Student: What is the target, and where does the binder sit on it?

Tutor: It is an archaeal protein containing a nucleotidyltransferase domain. The site spans several strands and the helices and loops beside them, and a helical minibinder of 92 residues is modelled against it. All structures and binding effects here come from computation, with nothing measured.

Student: Here is the target sequence: MGEEERIDAILIWGSYAKREESARSDVDICIVAPGVDPYLLYKRTLKVGGLDGRLDIKIFELLPLYLKMEVIRDHEIIYARDRLRLYEYFYFFRKLWADQKRRQRL

And here is the starting binder: FREMMRELRQLMEQLAGVEMTAEENFEMLAIALAELNVLVAYRDVEAAPDDSEEARRRRERELRMLEREAERHRRQLERILERAERRERARQ

Predicted complex (target, then binder):
Amino acid sequence: MGEEERIDAILIWGSYAKREESARSDVDICIVAPGVDPYLLYKRTLKVGGLDGRLDIKIFELLPLYLKMEVIRDHEIIYARDRLRLYEYFYFFRKLWADQKRRQRL
Amino acid sequence: FREMMRELRQLMEQLAGVEMTAEENFEMLAIALAELNVLVAYRDVEAAPDDSEEARRRRERELRMLEREAERHRRQLERILERAERRERARQ
């Protein structure tokens, strides 16, 4: 297992973060947890949220870059272990996006 | 809804900067998701259409169940903070 199994952030994004939500909108949640096995993380979420479509839970590290960028552009923080490090992590993806196309490294 | 979300963010702020074990991180995640389920369930009750009384009672029962689960998780949060406080004192 990953030695540092830490949750770096829990974010709300999508329509709520853009202030476009209605009473019937799904609530989009994104979990940022580099170094945590995404399958284990996903399994832990299945019991608690998203079972009836109320919460839409994504794992940031599994998102394609364009969706990562959507999260980065418009989100609100529910929890962050260290906000400065979180935004340094996001900056890496902003830079990668600018370089895009042939780069597949993270 | 937004006031309840602000309260959730305030609750989670207590854990910012707190050093947690791996299992405590997953416990924290479960707490946040359980609270979000309660928030959304409350929103659904408030916005419910005029449907059957049975549907209304089902939504209310589900909300109470989610609230009980969230309360259990809040007690876990208190234990996380207490353990972290003990670890901090032991370092001194």

The first trial is Leu36→Lys, in the binder's second helix. How does it fare?

Tutor: It brings a large predicted loss. Leu36 nestles against the target's Ile29, Leu55 and Ile78. Lysine hydrogen-bonds to the backbone of Val27 and Asp56 but leaves Leu55 and Ile78. Those bonds probably cannot repay the cost of putting a charge in a greasy patch.

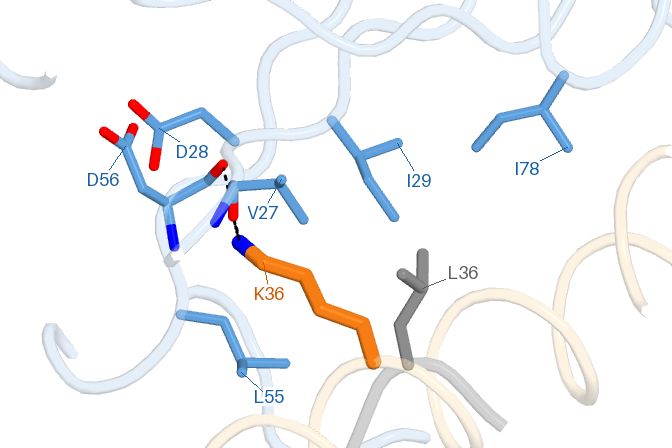
Leu36→Lys near target Val27, Ile29, Leu55 and Ile78, with the old side chain gray, the new one orange and target residues blue. Each close-up shows one of several predicted models, with close polar atoms joined by dashes; some don't hold up in repeat predictions, and the text doesn't count them.

Student: What about Arg43→Ile, farther along that helix?

Tutor: It makes no real difference in silico. Arg43 hydrogen-bonds to the backbone of the target's Ala23 and Ser25, whereas isoleucine only rests against Ala23. The bonds seem dispensable, and the starting design stays.

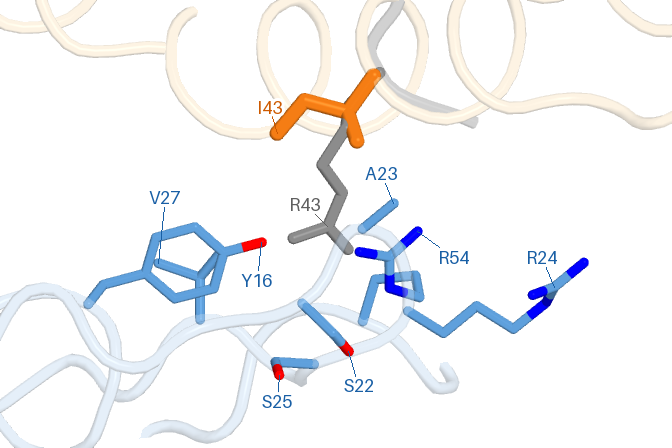
Arg43→Ile beside target Ala23 and Ser25.

Student: And Phe1→Tyr, at the binder's tip?

Tutor: That is predicted to be harmless, though no improvement. Phe1 lies against the target's Tyr16, while tyrosine only grazes Tyr16 and Val27. Binder Arg2 and Met5 also lose hold of Tyr16, suggesting that little depends on this corner.

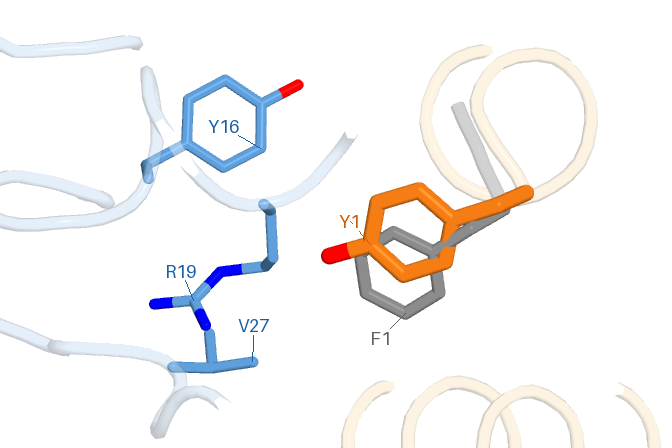
Phe1→Tyr near target Tyr16 and Val27.

Student: What does Met20→Leu do in the loop between the first and second helices?

Tutor: It outperforms the starting design in silico and becomes the best design so far. Met20 hardly reaches the target's Tyr79. With leucine, this position's backbone hydrogen-bonds to target Arg6, and binder Ala16 and Asn25 both engage Tyr79. The benefit looks indirect: a less flexible side chain may help seat the loop.

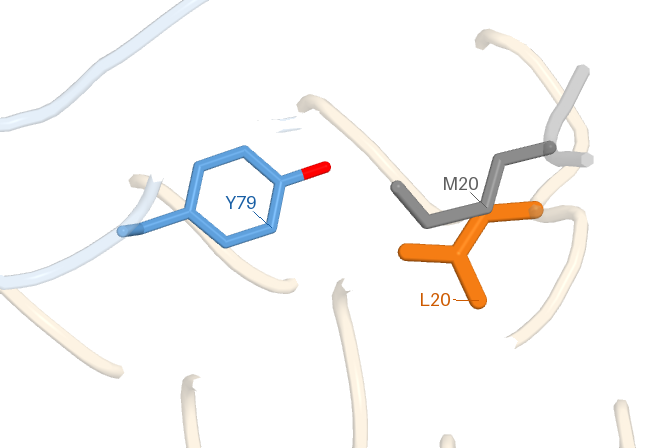
Met20→Leu near target Tyr79.

Student: Building on that, how does Asp44→Glu do in the second helix?

Tutor: This variant is expected to be a weaker binder. Both acids form a salt bridge with the target's Arg54, but the Leu20 backbone bond and Ala16's contact with Tyr79 disappear. The longer side chain may nudge the whole binder, though the local contacts offer no clear explanation.

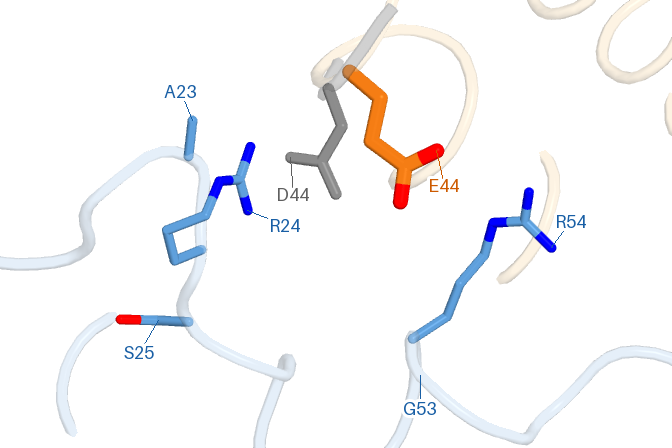
Asp44→Glu beside target Arg54.

Student: What happens with Ala16→Gly in the first helix?

Tutor: The prediction is essentially level with the best design so far. Alanine's methyl group meets the target's Tyr79, and glycine only brushes that region. Binder Leu15 picks up contact with Tyr79, which may compensate.

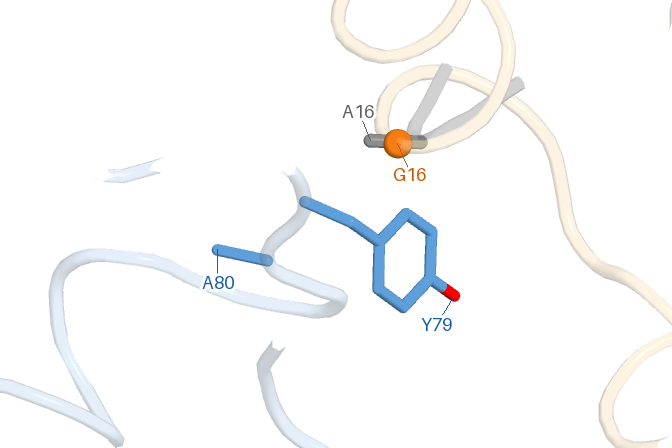
Ala16→Gly next to target Tyr79 and Ala80.

Student: And Ala22→Lys, near the start of the second helix?

Tutor: It underperforms in silico. Alanine fits against the target's Glu4 and Arg6. Lysine instead makes a salt bridge with Glu5, while the Leu20 backbone bond and the contacts of Ala16 and Asn25 with Tyr79 vanish. The new charge pair apparently comes at the expense of the neighbouring fit.

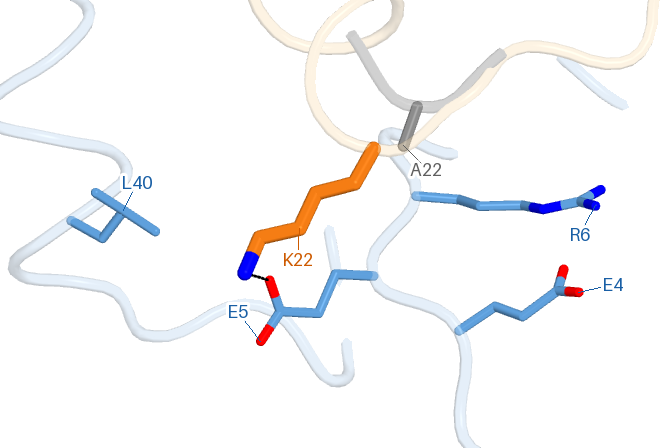
Ala22→Lys among target Glu4, Glu5 and Arg6.

Student: How about Met12→His in the first helix?

Tutor: That substitution is predicted to be harmful. Both residues contact the target's Ile78 and Tyr79, although binder Met5 loses touch with Ile12. A rigid, polar ring probably suits this hydrophobic surface less well than pliable methionine.

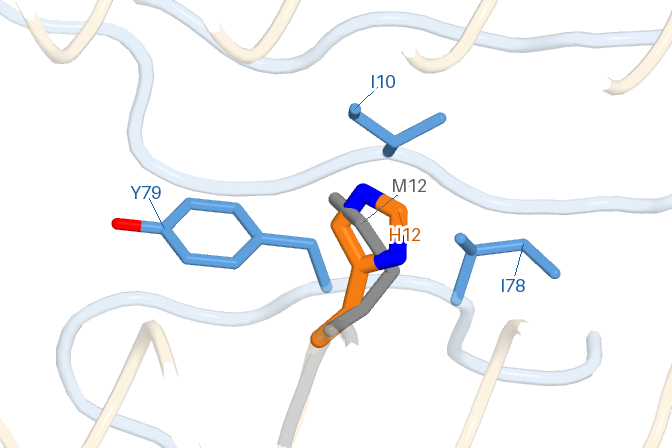
Met12→His against target Ile78 and Tyr79.

Student: What comes of Asn37→Ala in the second helix?

Tutor: It gives a predicted gain and is carried forward with Leu20 as the best design so far. Asn37 presses its polar amide against the target's Leu51 and Leu55. Alanine keeps both neighbours and adds Arg54, while binder Leu33 now reaches Leu51. A small, nonpolar, helix-friendly residue plausibly lets the surfaces settle together. The gain comes even though Asp44 loses its salt bridge to Arg54.

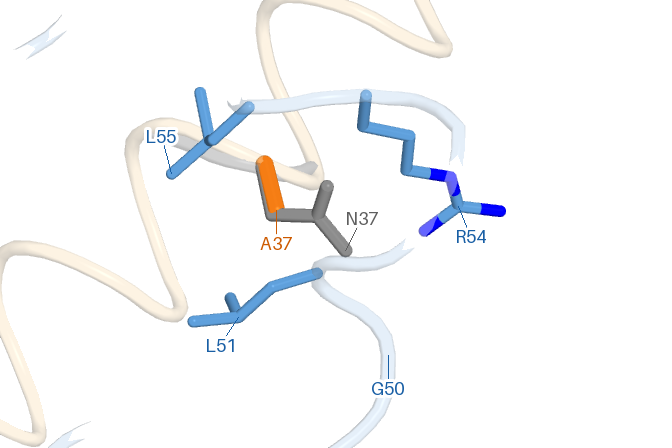
Asn37→Ala beside target Leu51, Arg54 and Leu55.

Student: And Leu29→Pro, in the same helix?

Tutor: The result is expected to be a much weaker binder. Leu29 sits among the target's Ile7, Ile10 and Ile31, and proline retains only Ile7. The bonds from Leu20 to Arg6 and from Asn25 to Ile7 go too. Proline lacks the backbone NH a helix relies on, so distortion probably compounds the lost packing.

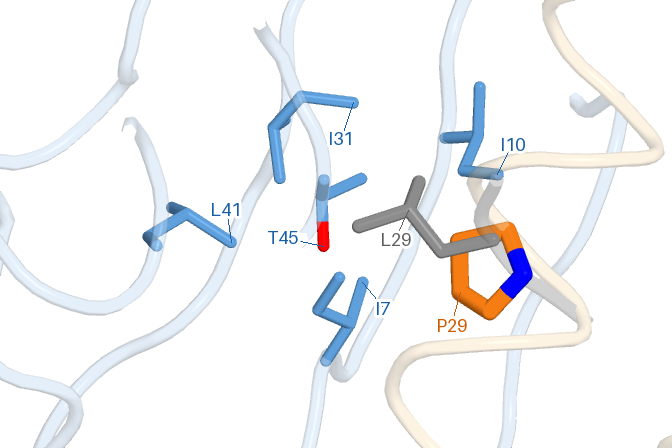
Leu29→Pro facing target Ile7, Ile10 and Ile31.

Student: How does Asn25→Ser compare, a turn earlier?

Tutor: It is predicted to be harmless, without any gain. Like asparagine, serine touches the target's Arg6 and hydrogen-bonds to the backbone of Ile7. It lacks the bond to Tyr79, which therefore appears optional.

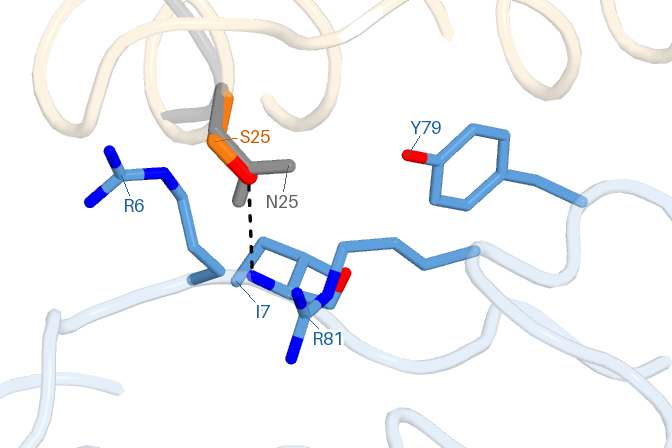
Asn25→Ser near target Arg6, Ile7 and Tyr79.

Student: Returning to binder position 44, what does Asp44→Thr do?

Tutor: In silico, the outcome hardly shifts. In the best design so far, Asp44 only skims the target's Ala23 and Arg24. Threonine adds a hydrogen bond to the Ala23 backbone, with no evident reward. An acid seems unnecessary here, and glutamate's earlier loss may reflect its length, though that was in a different background.

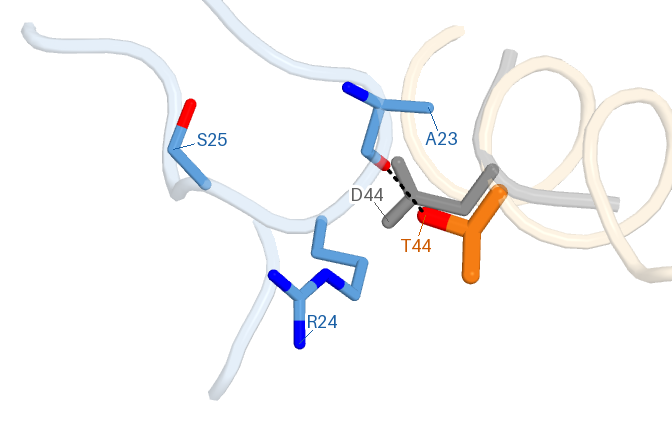
Asp44→Thr by target Ala23 and Arg24.

Student: What about Arg2→Glu in the first helix?

Tutor: Predicted binding stays about the same. Arg2 touches and hydrogen-bonds to the target's Tyr16, but sits near the like charge of Arg19. Glutamate gives up Tyr16 and forms a salt bridge with Arg19. The effects may cancel, or this end may simply matter little.

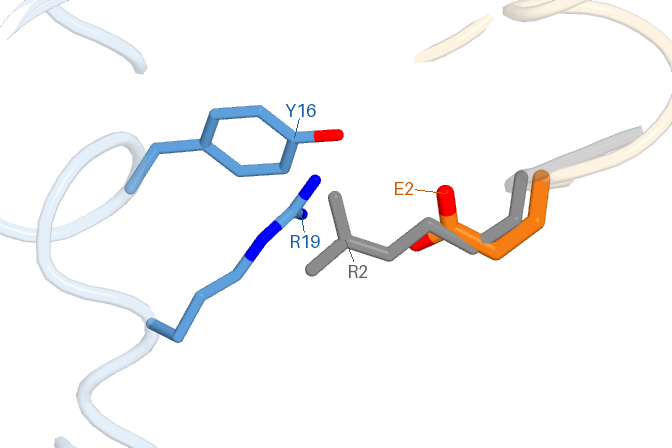
Arg2→Glu near target Tyr16 and Arg19.

Student: And Phe26→Asn in the second helix?

Tutor: There is neither a predicted gain nor a loss. The phenyl ring touches the target's Glu5, Val36, Leu41 and Arg44. Asparagine keeps only Arg44, adding a hydrogen bond to it. That bond may offset some lost packing, but the contacts do not fully explain the tolerance.

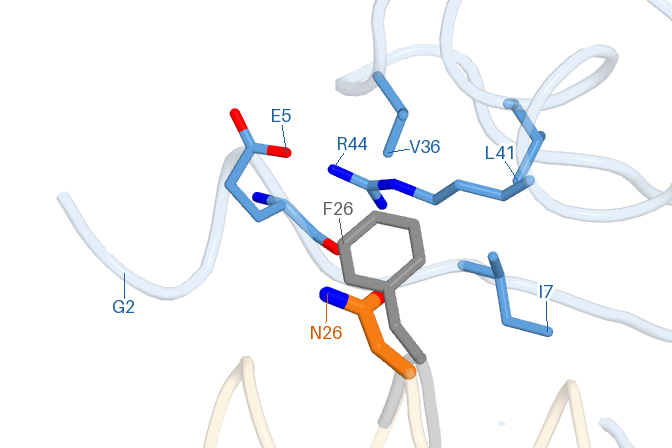
Phe26→Asn amid target Glu5, Val36, Leu41 and Arg44.

Student: How does Ala47→Tyr turn out, far along the second helix?

Tutor: It matches the best design so far in silico. Alanine scarcely reaches the target's Ala23, while tyrosine leans on it. Extra contact at this rim seems to add little.

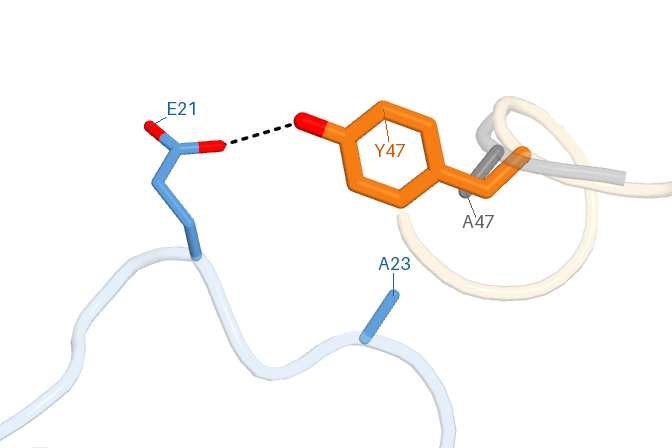
Ala47→Tyr near target Glu21 and Ala23.

Student: What is the effect of Val40→Ser, also in that helix?

Tutor: The substitution is predicted to be neutral. Valine contacts the target's Val27 and Arg54. Serine loses Val27 but stays against Arg54 and hydrogen-bonds to its backbone, which could be an even trade.

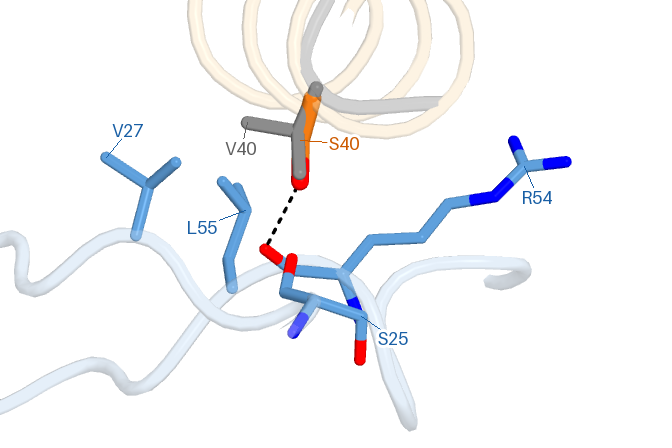
Val40→Ser near target Val27 and Arg54.

Student: And Val40→Ala?

Tutor: That too is predicted to be harmless, so valine stays. Alanine touches only the target's Arg54, without a hydrogen bond. This suggests serine's bond was not needed as compensation, and that the Val27 contact contributes little.

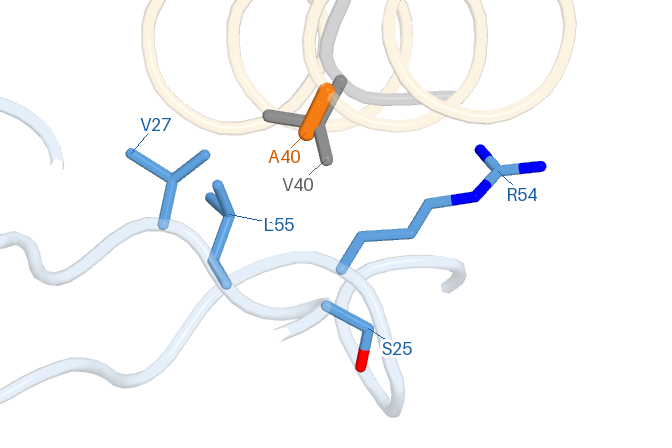
Val40→Ala near target Val27 and Arg54.

Student: What about Thr21→Asp, in the binder's loop?

Tutor: It underperforms the best design so far in silico. Threonine only grazes the target's Arg6, and aspartate makes no lasting target contact despite that nearby positive charge. The bonds from Leu20 to Arg6 and from Asn25 to Tyr79 are lost, so threonine may help hold the loop in shape.

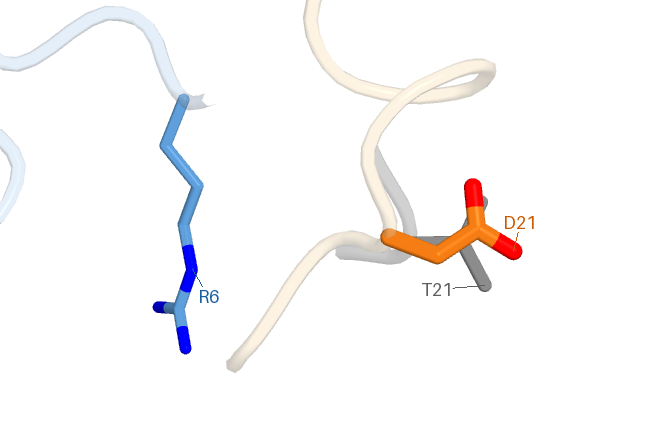
Thr21→Asp near target Arg6.

Student: Which design comes out best overall?

Tutor: The one carrying Met20→Leu and Asn37→Ala. It is expected to be a much stronger binder than the start, and its interface is predicted with confidence. Its sequence is: FREMMRELRQLMEQLAGVELTAEENFEMLAIALAELAVLVAYRDVEAAPDDSEEARRRRERELRMLEREAERHRRQLERILERAERRERARQ

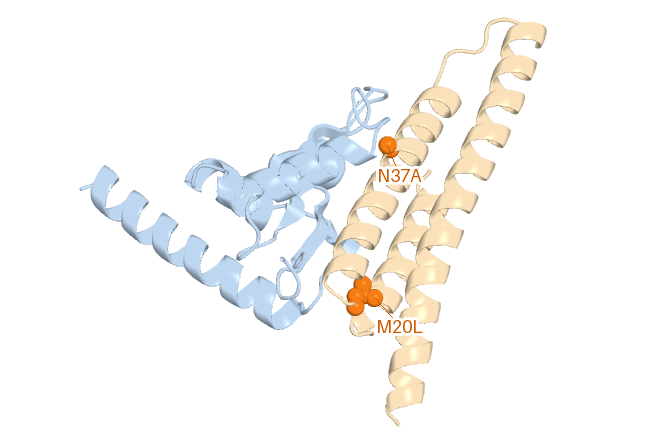
The final complex, with the target pale blue, the binder pale orange and the side chains that differ from the start as orange spheres.

Student: So what does this target want from a binder?

Tutor: The predictions favor a hydrophobic face on an intact second helix. Binder Leu29 covers the target's Ile7, Ile10 and Ile31, Leu36 meets Leu55, and small, nonpolar Ala37 fits beside Leu51 and Leu55. Leu33 belongs to this face too, though no trial tests it. In the first helix, methionine is preferred to histidine at position 12, against target Ile78 and Tyr79.

They also favor leucine at binder position 20, threonine at 21 and alanine at 22. These appear to support the backbone hydrogen bond to target Arg6, which disappears in several variants predicted to be weaker. Binder positions 1, 2, 16, 25, 26, 40, 43 and 47 tolerate the substitutions tried, and 44 accepts threonine.

The changes to avoid, by these predictions, are above all proline at 29 and lysine at 36, followed by histidine at 12, aspartate at 21, lysine at 22 and glutamate at 44. A new salt bridge or hydrogen bond is no guarantee of a predicted gain, especially when it disturbs the hydrophobic packing or the loop.